Engineer: The target is a Tim10/DDP family zinc finger protein from Paramecium: MDDQQTEIRMMYKNLTTDLRNKYSPHYNLYQKQTLDEKINCFKQNTQQPDLYYKCFAAIDERMQSNSVQLQQSFNKIEIEDSGCQQKCKDSYQQDNLKQNMCLKKCMEDLRDKAFKLQDTFYQAILKSNPEFKKIK

The starting binder is a nanobody: EVQLVESGGGVVQPGGSLRLSCVASRIDSGIYRMAWYRQTPGNQRDWLATIGLLGAKKYADSVKGRFTVSRDNAKNTVYLQMNSLRPEDTALYYCRDELFGYWGQGTLVTVSS

Structure prediction before any mutation:
């Protein structure tokens, strides 16, 4: 019984590890792109500090908006996974084997959704970055 | 098998701050979606905050702006930073593992002058 719960927890740990490993290069590239944009704010507005700060603020506002939207999307799929888990527990209260098979399916669906969310996110924010092609 | 242990509770004056910790032990795996609840005598446990596996956060209206949930996956730990504490925040505070519904034993927070 504890071994089956341990296996399911390991599947969730593997999801977070796999997401981090696949998308760390994308995150790093996004951070570099953002820094380059901020440097350009300074180069174009060196004589007018108000324009420089407005340029910086616009970039920060976009970064914050992107972060909030991604967080909301992950929260949605995690809520869906919680509902999936509850259905498994309700449907198979007396059959631990079937319950655990059901829970693994919930985890597999979450995994697919999480990878698609990350792909969609980075495609949208990096599509015009020529270095993006070097990341698979 | 998983064991959740809350800590960081204590006595604090109104307006003060406390940081609660919830450590998950007896597992080699990471922590999943975790939540904080609190309970006063004679009442049901009230949900306060949830932090998702990937860091998404949600708060009850009663604590939004005052409480902040965070996580450290390397330490299997979830935190609740509580600021601007009020006497009505006095309660037993619990963390919960939302995957299998395990609860910790709770840590007591008392806010009084």
């Amino acid at each position: 019984m504890d071994d089956q719960q341990t296996e399911i927890r390991m599947m969730y740990k593997n999801l977070t590890t796999d997401l981090r490993n696949k998308y760390s290069p994308h995150y790093n590239l996004y951070q570099k792109q953002t820094l380059d944009e901020k440097i350009n704010c300074f180069k174009q507005n060196t004589q007018q500090p108000d324009l420089y700060y407005k340029c910086f603020a616009a970039i920060d506002e976009r970064m914050q908006s992107n972060s909030v939207q991604l967080q909301q999307s992950f929260n949605k799929i995690e809520i869906e996974d919680s509902g999936c888990q509850q259905k498994c527990k309700d449907s198979y209260q007396q059959d631990n084997l079937k319950q655990n098979m059901c829970l693994k399916k919930c985890m597999e669906d979450l995994r697919d959704k999480a990878f698609k969310l990350q792909d969609t996110f980075y495609q949208a924010i990096l599509k015009s970055n020529p270095e993006f092609k070097k990341i698979k | 098998e998983v064991q959740l242990v809350e800590s960081g509770g204590g006595v604090v004056q109104p307006g003060g701050s406390l940081r609660l910790s919830c450590v998950a032990s007896r597992i080699d795996s990471g922590i999943y979606r975790m939540a904080w609840y609190r309970q006063t005598p004679g009442n049901q446990r009230d949900w306060l905050a949830t932090i998702g596996l990937l860091g998404a956060k949600k708060y009850a209206d009663s604590v939004k702006g005052r409480f902040t949930v965070s996580r450290d996956n390397a330490k299997n730990t979830v935190y609740l930073q509580m600021n601007s504490l009020r006497p009505e925040d006095t309660a037993l505070y619990y963390c919960r593992d939302e995957l299998f519904g395990y609860w910790g034993q709770g840590t007591l927070v008392t806010v009084s002058s």

Where does it sit?

Analyst: Against the target's helices. Numbering each chain sequentially, CDR1 meets target Arg9, Tyr12, Lys13 and Asp81, while CDR2 meets Thr16, Phe74, Asn75 and Glu78. CDR3 covers target Gln5, Ile8 and Tyr12 and forms a salt bridge to Arg9. All structures and binding effects here are computed and could be mistaken.

Engineer: What happens to binding if we go with G30A/Y102L?

Analyst: It is predicted to stay roughly unchanged. Binder Ala30 gains a backbone hydrogen bond to target Arg9 and rests against Lys13, but Leu102 loses the tyrosine's bond to target Gln5, and nearby contacts lapse. Gains and losses may cancel. The start remains the parent sequence, our best so far.

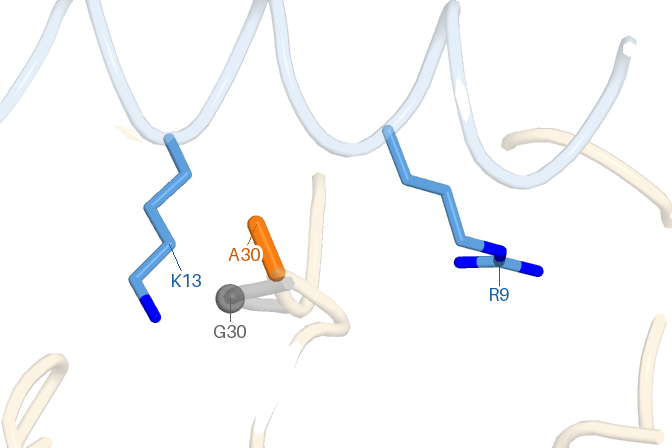
G30A beside target Arg9 and Lys13, with the old side chain gray, the new one orange and target residues blue. Throughout, dashed lines are the polar contacts of just the one model drawn; only those that persist from model to model count as bonds in the text.

Engineer: Is R33F likely to make the binder stickier?

Analyst: Yes, likely stickier. Binder Arg33 only grazes target Glu78 and Ile79, whereas phenylalanine lies against Glu78 and Ser82. A flat ring probably covers this polar stretch of helix better than a flexible, charged chain. R33F joins the parent sequence.

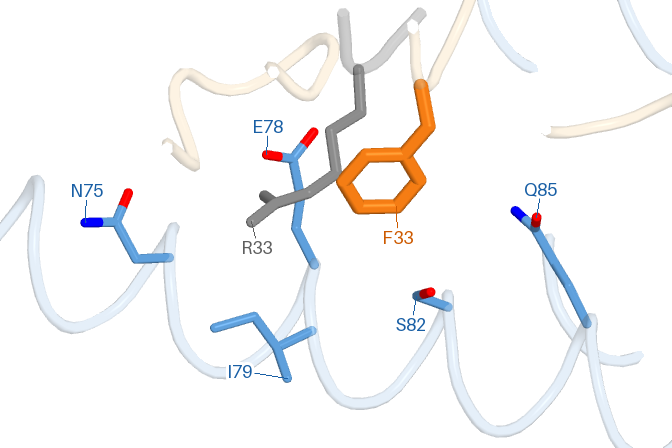
R33F with target Glu78, Ile79, Ser82 and Gln85.

Engineer: My colleague thinks A56L binds more poorly than the parent sequence. Is that the prediction?

Analyst: No, it is predicted to bind more strongly. Like alanine, binder Leu56 touches target Asn75 and Glu78, but it also reaches Ile79, while binder Phe33 gains target Gln85. The added hydrophobic contact plausibly outweighs a lost backbone bond to Asn75. We keep it.

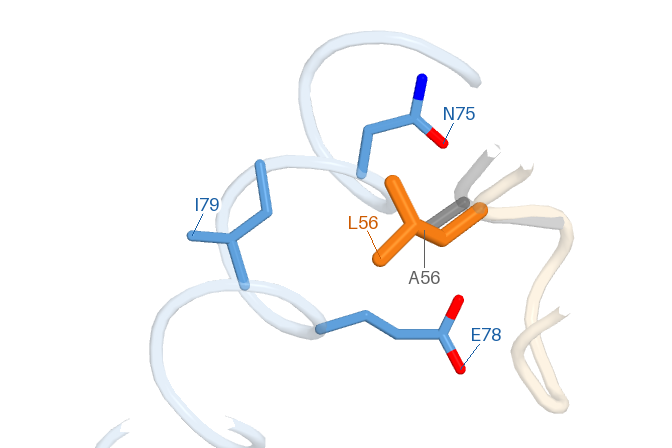
A56L with target Asn75, Glu78 and Ile79.

Engineer: Is L56I worth pursuing for binding?

Analyst: No, its modelled binding is far worse. Binder Ile56 touches the same target residues and even restores the Asn75 bond, though binder Phe33 loses target Gln85. The contacts hardly explain so large a drop; branching next to the backbone may suit this spot poorly. Leu56 stays.

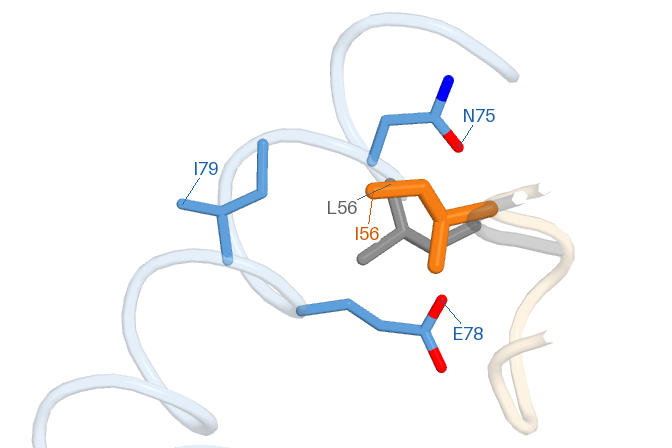
L56I with target Asn75, Glu78 and Ile79.

Engineer: What does L54I do to binding?

Analyst: Predicted binding gets much weaker. Binder Leu54 nestles among target Leu15, Phe74, Glu78 and Leu110. Isoleucine loses both target leucines and a backbone bond to Gln71. This largely hydrophobic patch seems to select for shape as well as greasiness, so Leu54 stays.

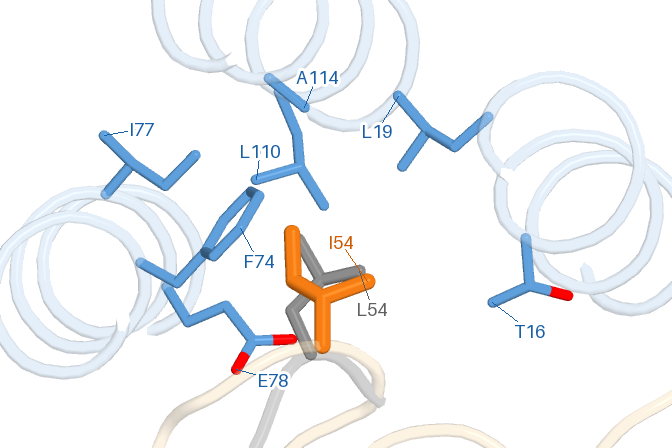
L54I with target Phe74, Glu78 and Leu110.

Engineer: Would L54A/F100L make the binder stickier?

Analyst: No, likely far less sticky. The variant has no reliable predicted placement, so its contacts are unknown. It shrinks both binder Leu54 and Phe100, the ring lying against target Gln5, Ile8 and Arg9. Lost hydrophobic surface is a plausible cause, but neither replacement can be singled out. Neither is kept.

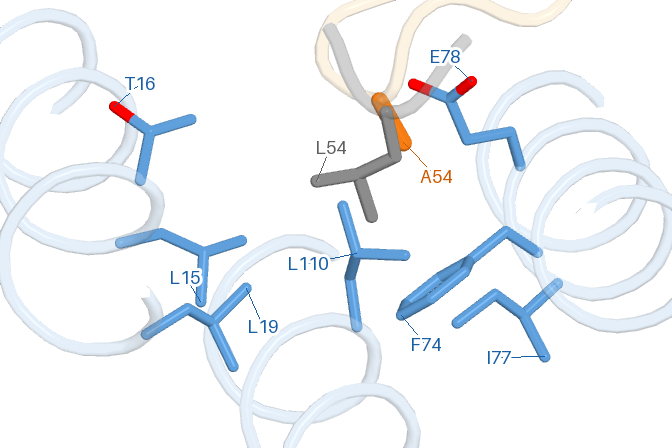
L54A, laid onto the parent sequence's pose, with target Leu15, Phe74 and Leu110.

Engineer: Is my colleague right to expect poorer binding from F100N?

Analyst: Yes, the prediction is far poorer. The binder's new asparagine keeps target Arg9 but loses Gln5 and Ile8, and binder Asp28 and Ser29 lose contacts too. A small polar amide probably cannot replace the ring's broad nonpolar face. Phe100 stays.

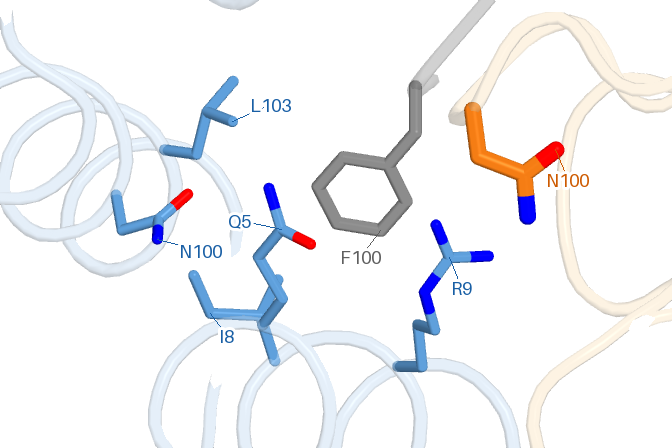
Binder replacement F100N with target Gln5, Ile8 and Arg9.

Engineer: Is I27W/L99P worth pursuing?

Analyst: Yes, it is computed to bind better. Binder position 27 trades contact with target Arg9 for a backbone bond to Lys13, which binder Asp28 loses. Pro99 keeps leucine's contacts with target Tyr12, Gln85 and Lys89, but not Leu103. Binder Gly30 now hydrogen-bonds to target Arg9, and binder Leu53 reaches target Leu15. Proline may stiffen CDR3 while CDR1 settles differently, but this round cannot divide the credit. Both enter the parent sequence.

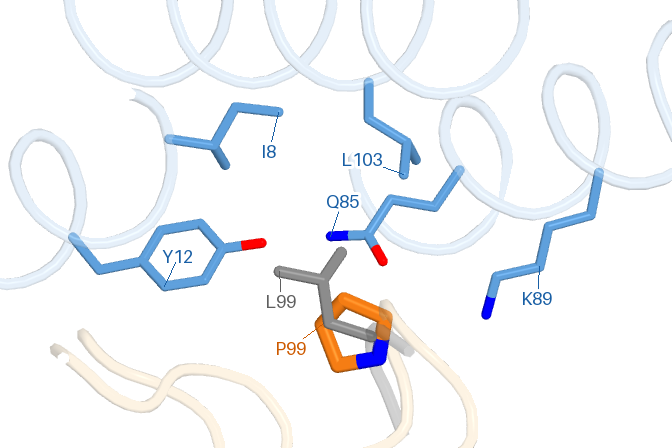
L99P with target Tyr12, Gln85, Lys89 and Leu103.

Engineer: What happens if we go with Y32N?

Analyst: Nothing much; predicted binding is about the same. Binder Asn32 gives up the ring's packing against target Asp81 and Leu110, yet still touches Tyr12 and hydrogen-bonds to Asp81. Those retained contacts may matter more than bulk. We keep Tyr32.

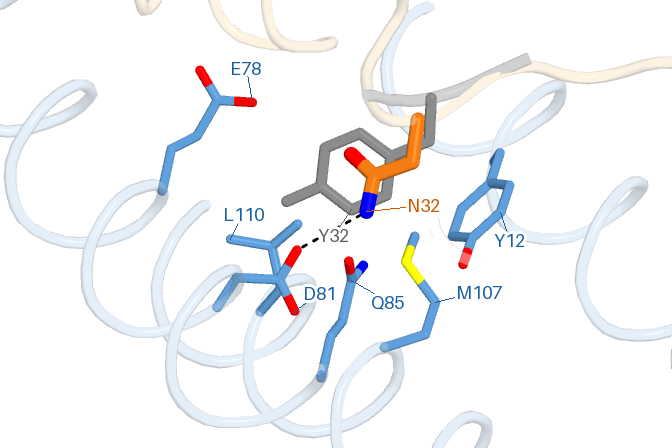
Y32N with target Tyr12, Asp81 and Leu110.

Engineer: Is W27I/F33K likely to make it stickier?

Analyst: No, likely less sticky. Binder Ile27 returns to target Arg9 and drops the Lys13 bond. Lys33 hydrogen-bonds to target Ser82 but loses the ring's packing across Glu78, Ser82 and Gln85. That echoes Arg33, although either replacement could be responsible. The parent sequence is unchanged.

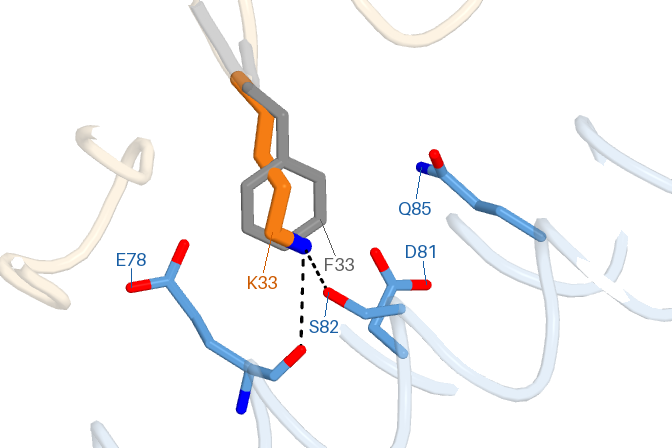
F33K with target Glu78, Ser82 and Gln85.

Engineer: My colleague expects L53V to bind more poorly. Do the predictions agree?

Analyst: Yes, they put it far below the parent sequence. Binder Leu53 spans target Tyr12, Leu15 and Thr16; of these, valine reaches only Tyr12. Binder Gly30 and Tyr32 also lose their bonds to target Arg9 and Asp81, suggesting that leucine's reach helps seat CDR1 too. Leu53 stays.

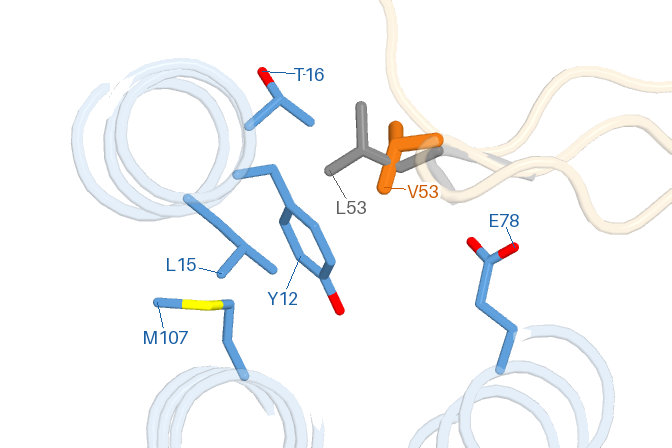
L53V with target Tyr12, Leu15 and Thr16.

Engineer: Is F33T worth pursuing?

Analyst: No, it is predicted to bind much worse. Binder Thr33 loses target Glu78 and Ser82 and only brushes Gln85, while binder Arg96 ends up near the like-charged target Lys89. Threonine seems too small to cover the ring's footprint, so Phe33 stays.

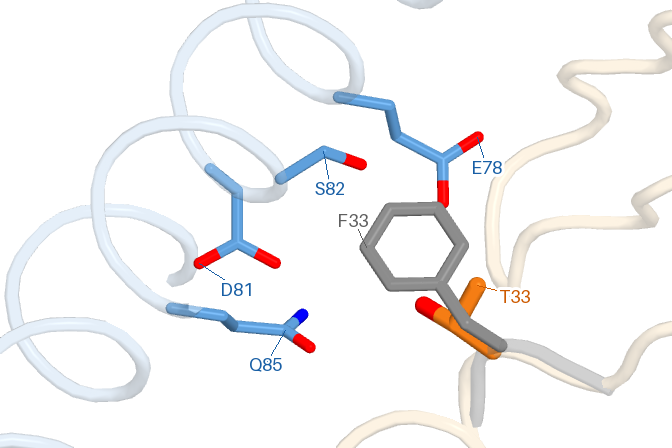
F33T with target Glu78, Ser82 and Gln85.

Engineer: How does binding respond to L56A?

Analyst: It weakens sharply in the prediction. Binder Ala56 keeps target Asn75 and Glu78 but falls short of Ile79, and binder Phe33 and Pro99 both lose target Gln85. Of the residues tried here, only leucine accompanies the contact between Phe33 and Gln85, so it may help position the neighboring loop. We retain it.

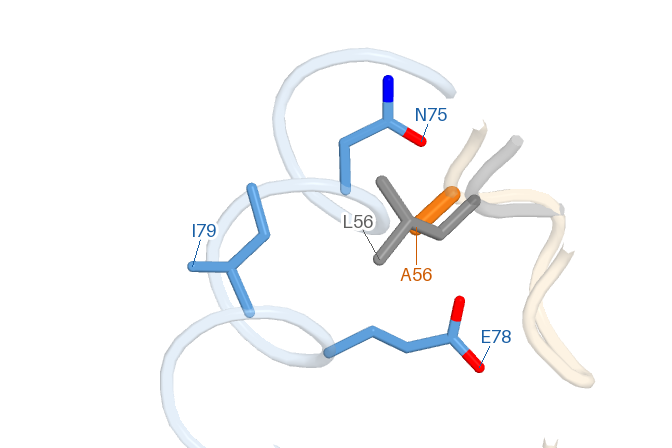
L56A with target Asn75, Glu78 and Ile79.

Engineer: Would D28Y/Y32L make the binder stickier?

Analyst: No, likely far less sticky, with no dependable pose to inspect. Binder Asp28 only skims target Met10 and Lys13, and tyrosine adds bulk there. Binder Leu32 lacks the polar group through which tyrosine and asparagine can bond to target Asp81. Either could hurt, and neither is kept.

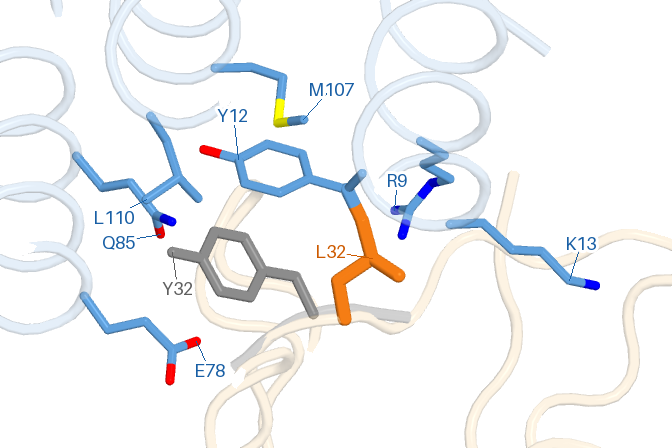
Y32L with target Tyr12, Gln85 and Leu110.

Engineer: Is my colleague right that F100Y should bind more poorly?

Analyst: Yes, far more poorly by the prediction. Binder Tyr100 keeps target Gln5, Arg9 and Leu103 but loses Ile8 and Tyr12, even as binder Glu98 swaps a backbone bond to target Lys89 for a salt bridge. The hydroxyl may displace the ring; as with asparagine, added polarity seems unwelcome. Phe100 stays.

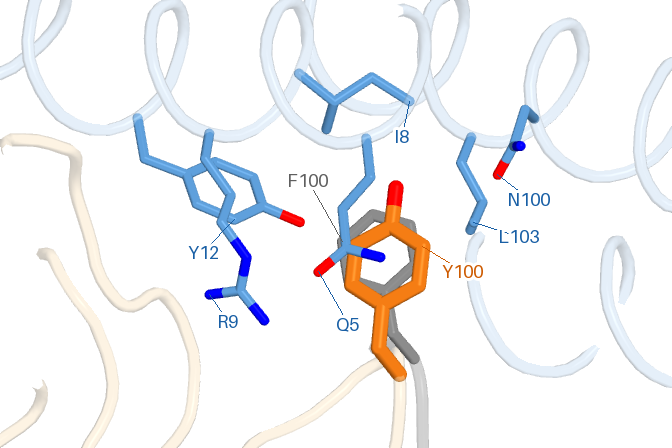
F100Y with target Gln5, Ile8, Arg9, Tyr12 and Leu103.

Engineer: Which design comes out best?

Analyst: The one carrying I27W/R33F/A56L/L99P, predicted to bind far better than the start, with a confidently modelled interface: EVQLVESGGGVVQPGGSLRLSCVASRWDSGIYFMAWYRQTPGNQRDWLATIGLLGLKKYADSVKGRFTVSRDNAKNTVYLQMNSLRPEDTALYYCRDEPFGYWGQGTLVTVSS

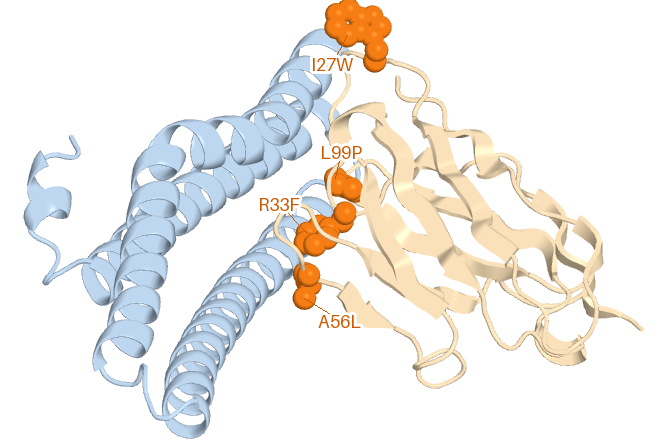
The final complex, with the target pale blue, the binder pale orange and side chains that differ from the start as orange spheres.

Engineer: What does this target want from a binder?

Analyst: The predictions favor closely fitted hydrophobic side chains. In the binder's CDR2, that means Leu53 against target Tyr12, Leu15 and Thr16, Leu54 against Leu15, Phe74 and Leu110, and Leu56 reaching Ile79. They also favor binder Phe33 across target Glu78, Ser82 and Gln85, and binder Phe100 against target Ile8, Arg9 and Tyr12. Binder Trp27 and Pro99 are favored as a pair, and position 32 accepts tyrosine or asparagine, both bonding to target Asp81.

They disfavor shortening those leucines or swapping in isoleucine or valine, placing small polar or positively charged residues at 33, and adding polarity at 100, even a single hydroxyl.